# Swaps in an antibody Fv against ZapC

Target, cell division protein ZapC: MESESHWLWLFNTESGKLSVKLSDTDVFDTPYKPSQLVNIHFNEQMMDIEDATTFQIVSETLEAYPADKMPCAPQNAALNATAWCRFGRPQMPQSWHFQKSDISEWPLERRLCELNSGFDQGLFLILDTDDEFATCLLLSEGMQLSAIKSLRQYHVIKVTLNRLLPATVDLALSAQSNWGQQLA

Starting Fv, numbered sequentially along each chain: VH: QVQLVQSGAEVKKPGASVKLSCKASGYTFTEYYINWVRQAPGKGLEWIARIYPGSGSTYYNEKFKGRATLTADKSTSTAYMQLSSLRSEDTAVYFCARDTPAYFLKGYFDYWGQGTTVTVSS VL: DIVMTQSPSSLSASVGDRVTITCKASQGISSYVAWYQQKPGKAPKALIYSASTLQSGVPDRFTGSGSGTDFTLTISSLQPEDFADYFCQQHNSYPLTFGGGTKVEIK

In silico complex, binder last:
């Protein structure tokens, strides 16, 4: 997918909608409200090389998983991840929604995680971590956080590392790899 | 313009310690990781460790854990690496390098210091 | 630890030649690969990140490609200033690891 040469950021001040113009006829709408965004004072703005790189590497990371194990289209997740990396408002941690784990370190190669609210367990893409916190984008179609609050797909939450769980899809792929090696 | 300026050459005996410095300028020191990499004569590059000066958080290659200690001084924008119990195989040029802040680019070094030669001999 | 196997270890070329350097990772690393140039007595200089993205200020005769385990750095028309050592580096996982290097010499 060629994104970097002719994709545009669009911001409609009346509707408050952040979108990507993919072609003359294709527009991708992000789900983010203006209150969640920064640096949105434009009508049209070209995607830069960093945006295109983020889109590419997130797409490739997610496409490495079997399609039937993923709750979303990799391209949609990558577009929203790119949008959040560029325009997302810095998040305050909201770890209290999630059950603690035994994790004190998170391997750099694990770009997916799961979080457990006690009501639901969702699959997330990690957008950033600084050894204390992780900024996570929901890949699952929705996730109940409490009796009265839920997180919608592609929305972002920040948590301490001791809330992260290994993603089930990563555990399943590791088990398949070990099984294949033992058959020799 | 981004610069990483390192301390001068060191000659040490086996068993000693060395503390190297890396002074950053031209960017916000607390917002980027500083990594340490070494290159023995005629050899490739070997990653030692990194520090996030904003929080002081560190991560070490297991090969150097227990011998290497990374610190940072925010007031002088200077990162430090102390390496203890030096051996002859620690003879190398030691570089500091800046990591980019984006998660998907972590571990990529966009700017490097000029290097500090450490020679360990009896 | 992810082993980066770089080849060739050295090559001789003339100005104007097309030069290709390869790196193979011991396991899949997606596009988490960087390339560096190092001249004698100098620090490495960043060329390419994310396998194919050119660092600012690097001439477009440098091209990176590959994904998964096999990666290539290409110099489309070698210039006098390109005679140097080249290293690949994976940034998929800790510990960060480098290829053994490729010395590009004038023929």
């Amino acid at each position: 997918m060629e994104s970097e040469s002719h994709w545009l950021w669009l911001f409609n001040t009346e509707s408050g909608k952040l979108s990507v113009k993919l072609s003359d006829t294709d527009v991708f709408d992000t789900p983010y409200k203006p209150s969640q965004l920064v640096n949105i004072h434009f009508n049209e703005q070209m995607m830069d090389i960093e945006d295109a790189t983020t889109f590419q590497i997130v797409s490739e990371t997610l496409e490495a998983y079997p399609a039937d194990k993923m709750p979303c289209a990799p391209q949609n997740a990558a577009l929203n991840a790119t949008a959040w990396c560029r325009f997302g408002r810095p998040q305050m941690p909201q770890s209290w929604h999630f059950q603690k784990s035994d994790i004190s370190e998170w391997p750099l190669e694990r770009r997916l995680c799961e979080l457990n609210s006690g009501f639901d367990q969702g699959l997330f893409l990690i957008l950033d971590t600084d050894d204390e916190f992780a900024t996570c984008l929901l890949l699952s179609e929705g996730m109940q956080l409490s009796a009265i609050k839920s997180l919608r797909q592609y929305h972002v939450i920040k948590v301490t590392l001791n809330r992260l769980l290994p993603a089930t899809v990563d555990l399943a792929l590791s088990a398949q790899s070990n099984w294949g090696q033992q058959l020799a | 313009q981004v610069q990483l300026v390192q301390s001068g050459a060191e000659v040490k005996k086996p068993g000693a310690s060395v503390k190297l410095s890396c002074k950053a300028s031209g960017y916000t020191f607390t917002e980027y990781y500083i990594n340490w990499v070494r290159q023995a004569p005629g050899k490739g590059l070997e990653w030692i460790a990194r520090i996030y000066p904003g929080s002081g958080s560190t991560y070490y290659n297991e090969k150097f854990k227990g011998r290497a200690t990374l610190t940072a001084d925010k007031s002088t924008s200077t990162a430090y690496m102390q390496l203890s119990s030096l051996r002859s195989e620690d003879t190398a040029v030691y570089f500091c390098a800046r990591d980019t802040p984006a998660y998907f680019l972590k571990g990529y070094f966009d700017y490097w210091g000029q290097g500090t030669t450490v020679t360990v001999s009896s | 630890d992810i082993v980066m196997t770089q080849s060739p270890s050295s090559l001789s070329a003339s100005v104007g030649d097309r030069v290709t350097i390869t790196c193979k990772a011991s396991q899949g690393i997606s596009s988490y690969v960087a390339w560096y140039q190092q001249k004698p007595g100098k620090a490495p200089k960043a060329l390419i990140y994310s396998a194919s993205t050119l660092q600012s200020g690097v001439p477009d005769r440098f091209t990176g490609s590959g994904s998964g385990t096999d990666f290539t750095l290409t110099i489309s028309s070698l210039q006098p200033e390109d005679f140097a050592d080249y290293f690949c580096q994976q940034h998929n996982s800790y510990p960060l690891t480098f290829g053994g290097g490729t010395k590009v010499e004038i023929k």

All structures and effects described here are model predictions, and none has been tested by experiment.

## VH E31S, VH F104W and VL Y94W

With these three swaps, binding to the target probably drops, per the model. VH F104, in CDR-H3, rests on a largely hydrophobic patch formed by ZapC I57, V58, R111, L125 and L127. The larger tryptophan trades target L127 for T61 and adds a hydrogen bond to the I126 backbone. VL W94 lies against target L108 as the tyrosine does, and neither residue at VH 31 makes a lasting contact.

Elsewhere, VH R50 loses its salt bridge to target D131, VH S57 stops packing on that residue, and VH Y103 loses its hydrogen bond to the target L108 backbone. These losses may outweigh new contacts from VH L105 and VL Y32. The starting Fv remains the parent sequence.

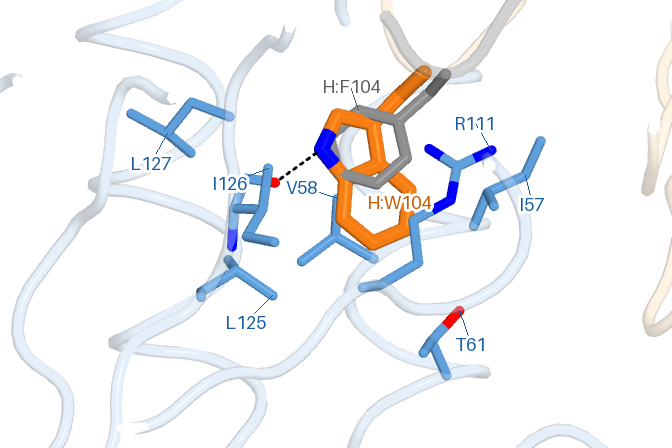
VH F104W among ZapC I57, V58, T61, R111 and L125 to L127, with the old side chain in gray, the new one in orange and target residues in blue. The close-ups each come from a single predicted structure, whose polar contacts are dashed; the text goes by what most predictions agree on, which may be fewer bonds.

## VH D99E and VH F104W

The predicted grip of this variant on the target loosens sharply. VH D99 has no stable target contact in the parent sequence, yet the variant cannot be placed on ZapC with confidence. The longer glutamate might disturb the shape of CDR-H3, but its effect cannot be separated from the tryptophan's. Neither swap is kept.

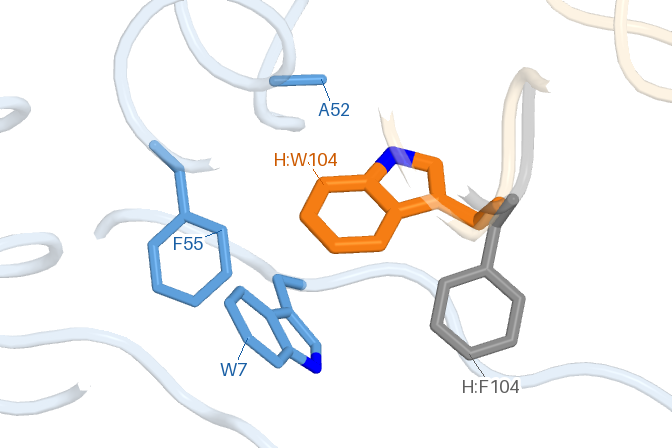
VH F104W near ZapC W7, A52 and F55, with the old binder laid onto the new pose.

## VH E31R, VH K65Q and VH F104W

This variant is predicted to be strongly affinity-lowering. The Fv docks differently, with VH W104 leaving the hydrophobic patch for target E4, S5, A52 and F55. VH R31, in CDR-H1, now hydrogen-bonds to target T54 and leans on I57, while framework position VH 65 stays out of contact. The charge reversal at VH 31 may encourage this other orientation, whose contacts seem a poor substitute for the original ones. The parent sequence is unchanged.

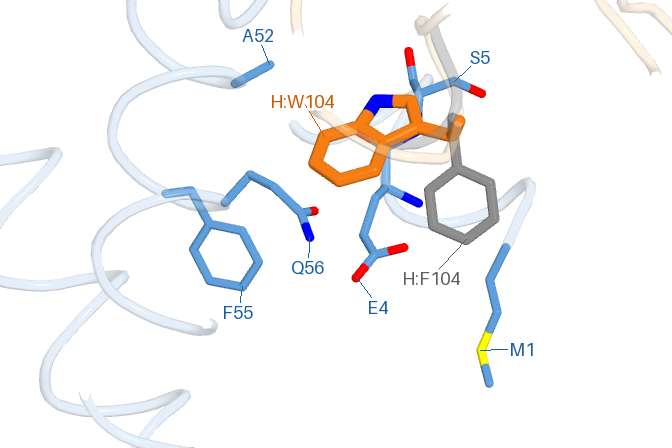
VH F104W near ZapC E4, S5, A52 and F55, with the old binder superimposed on the new pose.

## VH F104W, VL S50A and VL H91Y

With these swaps applied, binding is expected to be enhanced. VH W104 sits on target I57, V58, L125 and L127, much as the phenylalanine does, though without the R111 contact. VL A50, in CDR-L2, only brushes target T53 and I57. VL Y91, in CDR-L3, grazes target L108 and R111 like the histidine before it.

A broader ring and a less polar side chain near target I57 could suit this greasy surface, but the contacts change too little to show which swap helps. All three enter the parent sequence.

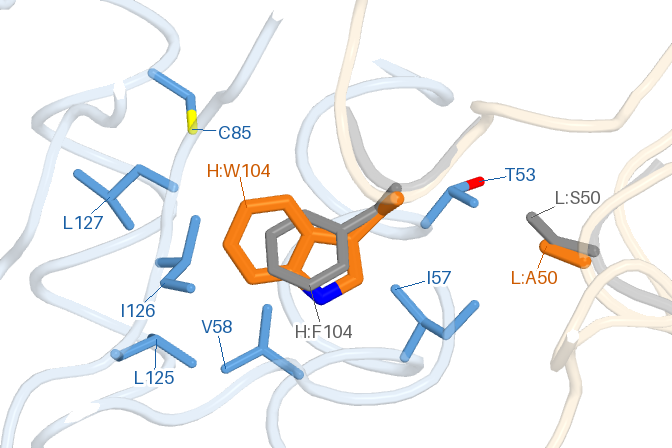
VH F104W and VL S50A with ZapC T53, I57, V58, C85 and L125 to L127.

## VL A50S and VL S93R

When this pair is tried, binding drops steeply, per the model. In the parent sequence, VL S93 lies against target E109 and VL A50 skims T53 and I57. An arginine beside a glutamate looks attractive on charge alone, but the variant has no reliable pose. Its bulk, or the nearby target R110 and R111, may be the obstacle, though no contacts are available to confirm this. Both swaps are dropped.

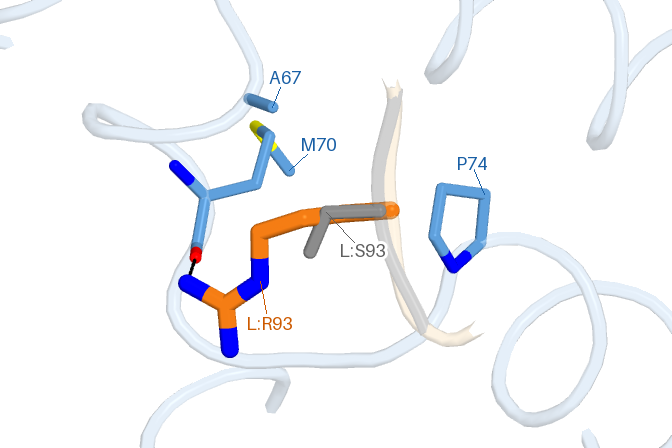
VL S93R near ZapC A67, M70 and P74, with the old binder overlaid on the new pose.

## VH K106Y, VL A50S and VL Y91H

This variant's modelled grip loosens greatly. VH K106, in CDR-H3, packs against target L108 and hydrogen-bonds to the T129 backbone. With tyrosine there and VL back at its starting sequence, no dependable pose emerges. A rigid, neutral ring may be unable to stand in for a flexible, positive side chain, although the VL swaps could also contribute. The parent sequence stays.

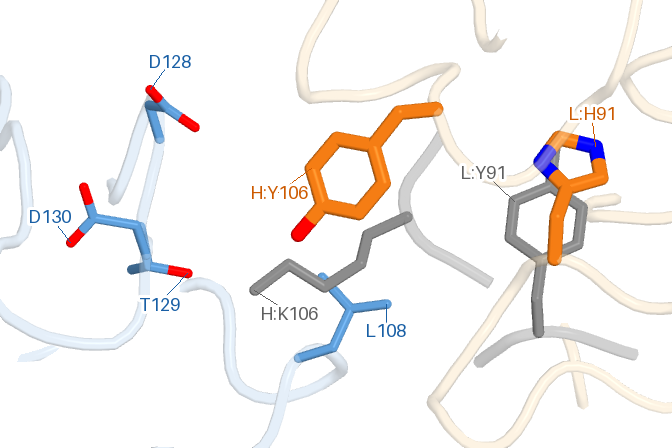
VH K106Y and VL Y91H with ZapC L108, D128, T129 and D130.

## VH P101R, VL A50S and VL Y91H

The model marks this variant as probably affinity-lowering. VH P101 only grazes target D128, and the arginine finds no steady partner despite that nearby acid. The two VL positions keep their marginal contacts, while VL Y49 comes away from target T53. Losing the proline may relax CDR-H3, but the contacts explain little.

The same VL swaps leave the pose intact here, which points toward VH K106Y as the larger problem in the previous variant. Nothing is carried forward.

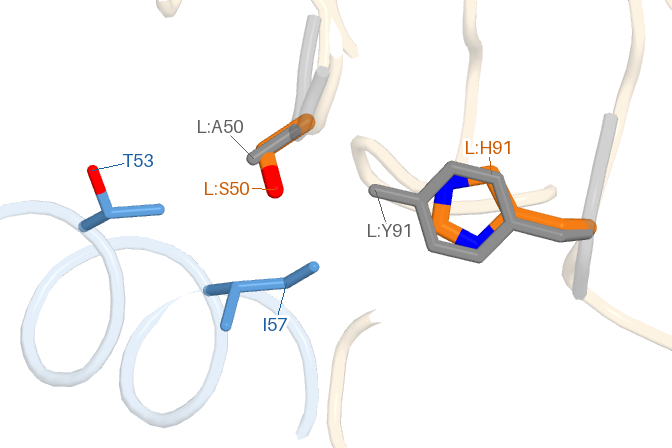
VL A50S and VL Y91H, shown with ZapC T53 and I57.

## VL S30R, VL A50S and VL N92D

With these swaps in place, predicted binding is much reduced. VL S30, in CDR-L1, sits at the fringe of target E60 and T61. The arginine reaches further, lying against target T61 and bonding to the E109 backbone, but brings its charge close to R111. VL D92 preserves the hydrogen bond from its own backbone to target R111. Repulsion between the arginines is a plausible cause, though it is not tested alone. The parent sequence is retained.

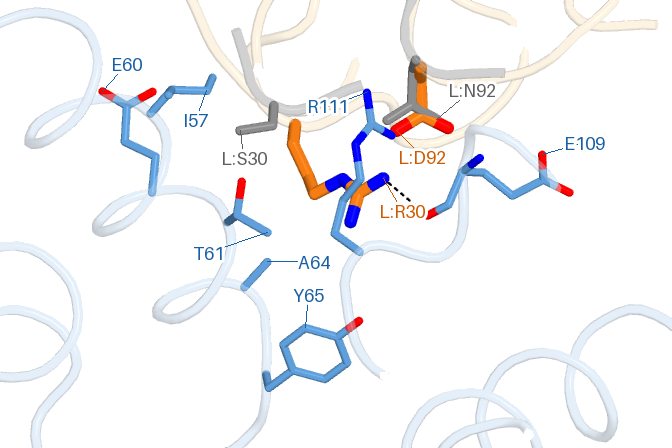
VL S30R and VL N92D with ZapC I57, E60, T61, E109 and R111.

## VH S57Y and VH A102R

On trying these two swaps, binding rises, per the model. VH A102 has no steady contact, whereas the arginine extends from CDR-H3 to form salt bridges with target E50 and D51. In CDR-H2, VH Y57 gives up the serine's hydrogen bond to target D131, but covers both D131 and E132 and bonds to E132.

Both longer side chains engage acidic parts of ZapC, which may more than repay the lost bond from VH K106 to the target T129 backbone. Both join the parent sequence.

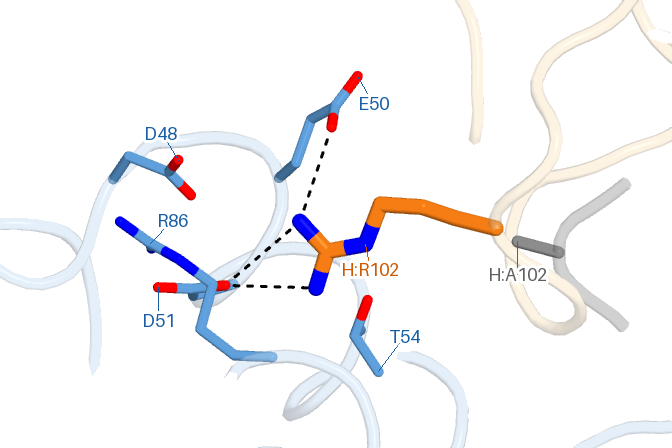
VH A102R with ZapC D48, E50, D51, T54 and R86.

## VH Y57S, VL G28D, VL S30K and VL A50S

The computed grip of this variant loosens. VH S57 regains its bond to target D131 but lets go of E132. VL S50 lacks the packing on target I57 that the alanine now makes. VL K30 settles against target T61, and VL D28 has no lasting partner.

Despite some gains elsewhere in VH, packing is lost between VH Y103 and target L127, and between VL T53 and target I49. The cost could come from reduced packing or from the new CDR-L1 charges. None of these swaps is kept.

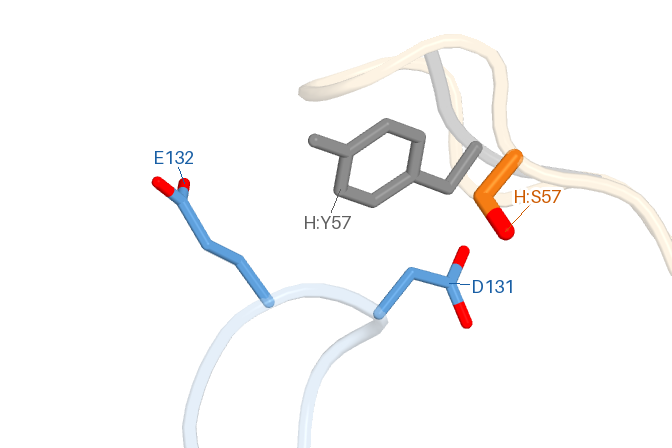
VH Y57S beside ZapC D131 and E132.

## VL A50S

On its own, this swap is predicted to be affinity-preserving. The serine leaves target I57 and only brushes T53. VL Y49 and VL T53 lose some packing, while VH S55, Y59 and R102 pick up contacts. The alanine thus seems to add little in this background, making A50S an unlikely sole cause of the earlier drops. The parent sequence keeps VL A50.

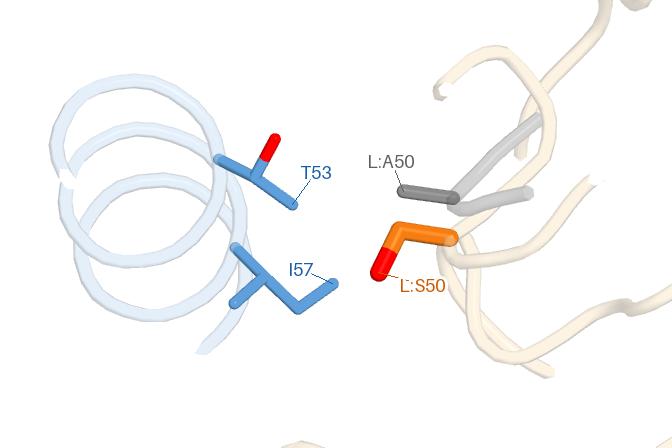
VL A50S beside ZapC T53 and I57.

## VL Y91H

With VL Y91H applied, binding is expected to be maintained. Either ring makes only glancing contact with target L108, and the histidine also grazes R111, so neither seems to bear much load. Elsewhere, VH R102 gains a salt bridge to target D48 but approaches the positive R86. The parent sequence keeps VL Y91.

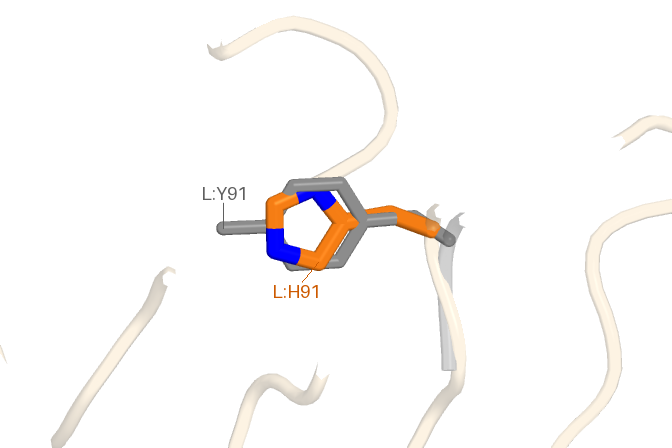
VL Y91H, with no target residue near enough to be drawn.

## VH Y57S, VL A50S and VL L96Y

With this combination, binding holds about steady, per the model. VH S57 again trades target E132 for a bond to D131, and VL S50 eases off target I57. In CDR-L3, VL Y96 reaches target L108, whereas the leucine has no stable contact. That added packing may offset the losses, or VH Y57 may simply contribute little. The parent sequence does not change.

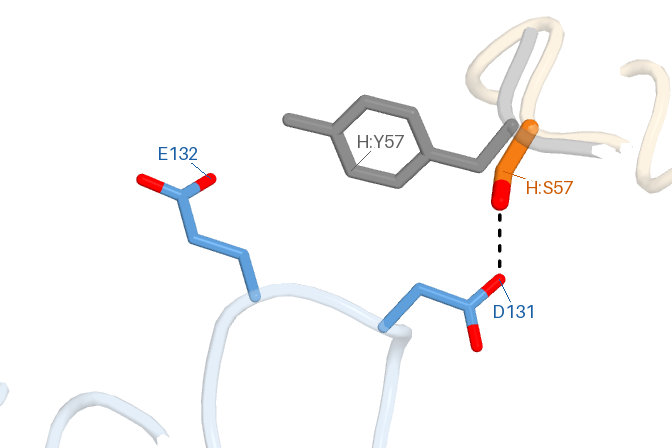
VH Y57S with ZapC D131 and E132.

## VH K106R, VL Y91H and VL L96Y

This variant's predicted grip tightens. In the parent sequence, VH K106 only skims target L108 and T129. Arginine keeps the charge and offers more reach and more hydrogen-bond donors, forming a salt bridge with target D128 and a bond to the T129 backbone. VL Y96 again rests on target L108, while VL H91 remains marginal.

The gain comes despite VH R102 lying near target R86. Since neither VL swap has accompanied a gain before, VH K106R is a plausible contributor, but it is not tested alone. All three swaps are kept.

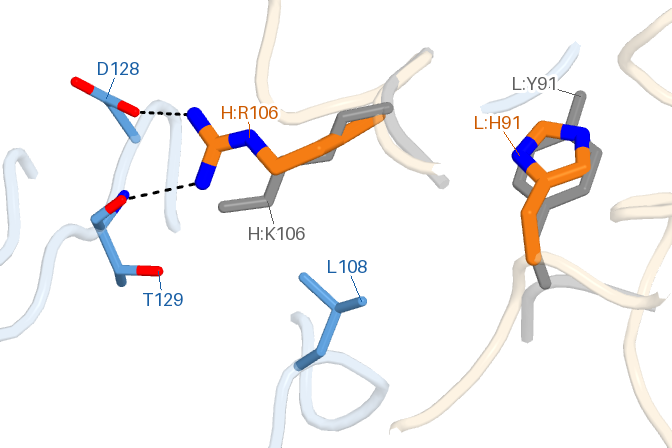
VH K106R and VL Y91H with ZapC L108, D128 and T129.

## VH S57Y, A102R, F104W and K106R with VL S50A and L96Y

The best design carries these six swaps, with VL 91 back at histidine. Its interface is modelled with confidence, and it is predicted to bind far better than the starting Fv.

Final Fv: VH: QVQLVQSGAEVKKPGASVKLSCKASGYTFTEYYINWVRQAPGKGLEWIARIYPGSGYTYYNEKFKGRATLTADKSTSTAYMQLSSLRSEDTAVYFCARDTPRYWLRGYFDYWGQGTTVTVSS VL: DIVMTQSPSSLSASVGDRVTITCKASQGISSYVAWYQQKPGKAPKALIYAASTLQSGVPDRFTGSGSGTDFTLTISSLQPEDFADYFCQQHNSYPYTFGGGTKVEIK

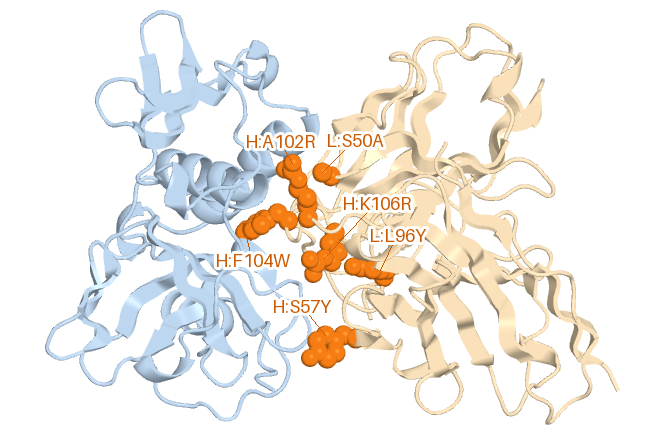
The whole final complex, with ZapC in pale blue, the Fv in pale orange and side chains that differ from the start as orange spheres.

The predictions favor an aromatic core. VH W104 covers the ZapC patch of I57, V58, L125 and L127, although its advantage over phenylalanine is never isolated. VH Y103 spans target L108 and the I126 to T129 strand, VL Y94 and Y96 also meet target L108, and VL Y32 lies on target I57 and R111.

Around that core, they favor arginines that reach acids: VH R50 to target D131, VH R102 to target E50 and D51, and VH R106 to target D128. VH 57 can offer a hydroxyl from tyrosine or serine. VL 50 accepts alanine or serine, and VL 91 histidine or tyrosine.

They do not favor positive charge everywhere. Variants with arginine at VH 31, VH 101 or VL 93, or with arginine or lysine at VL 30, fare worse or probably worse in the model, as do those with VH D99E, VH K106Y or VL Y94W. Each comes with other swaps, so these are cautions: avoid bulky positive side chains on the VL side facing target R111, and changes that may reshape CDR-H3 or draw it off the hydrophobic patch.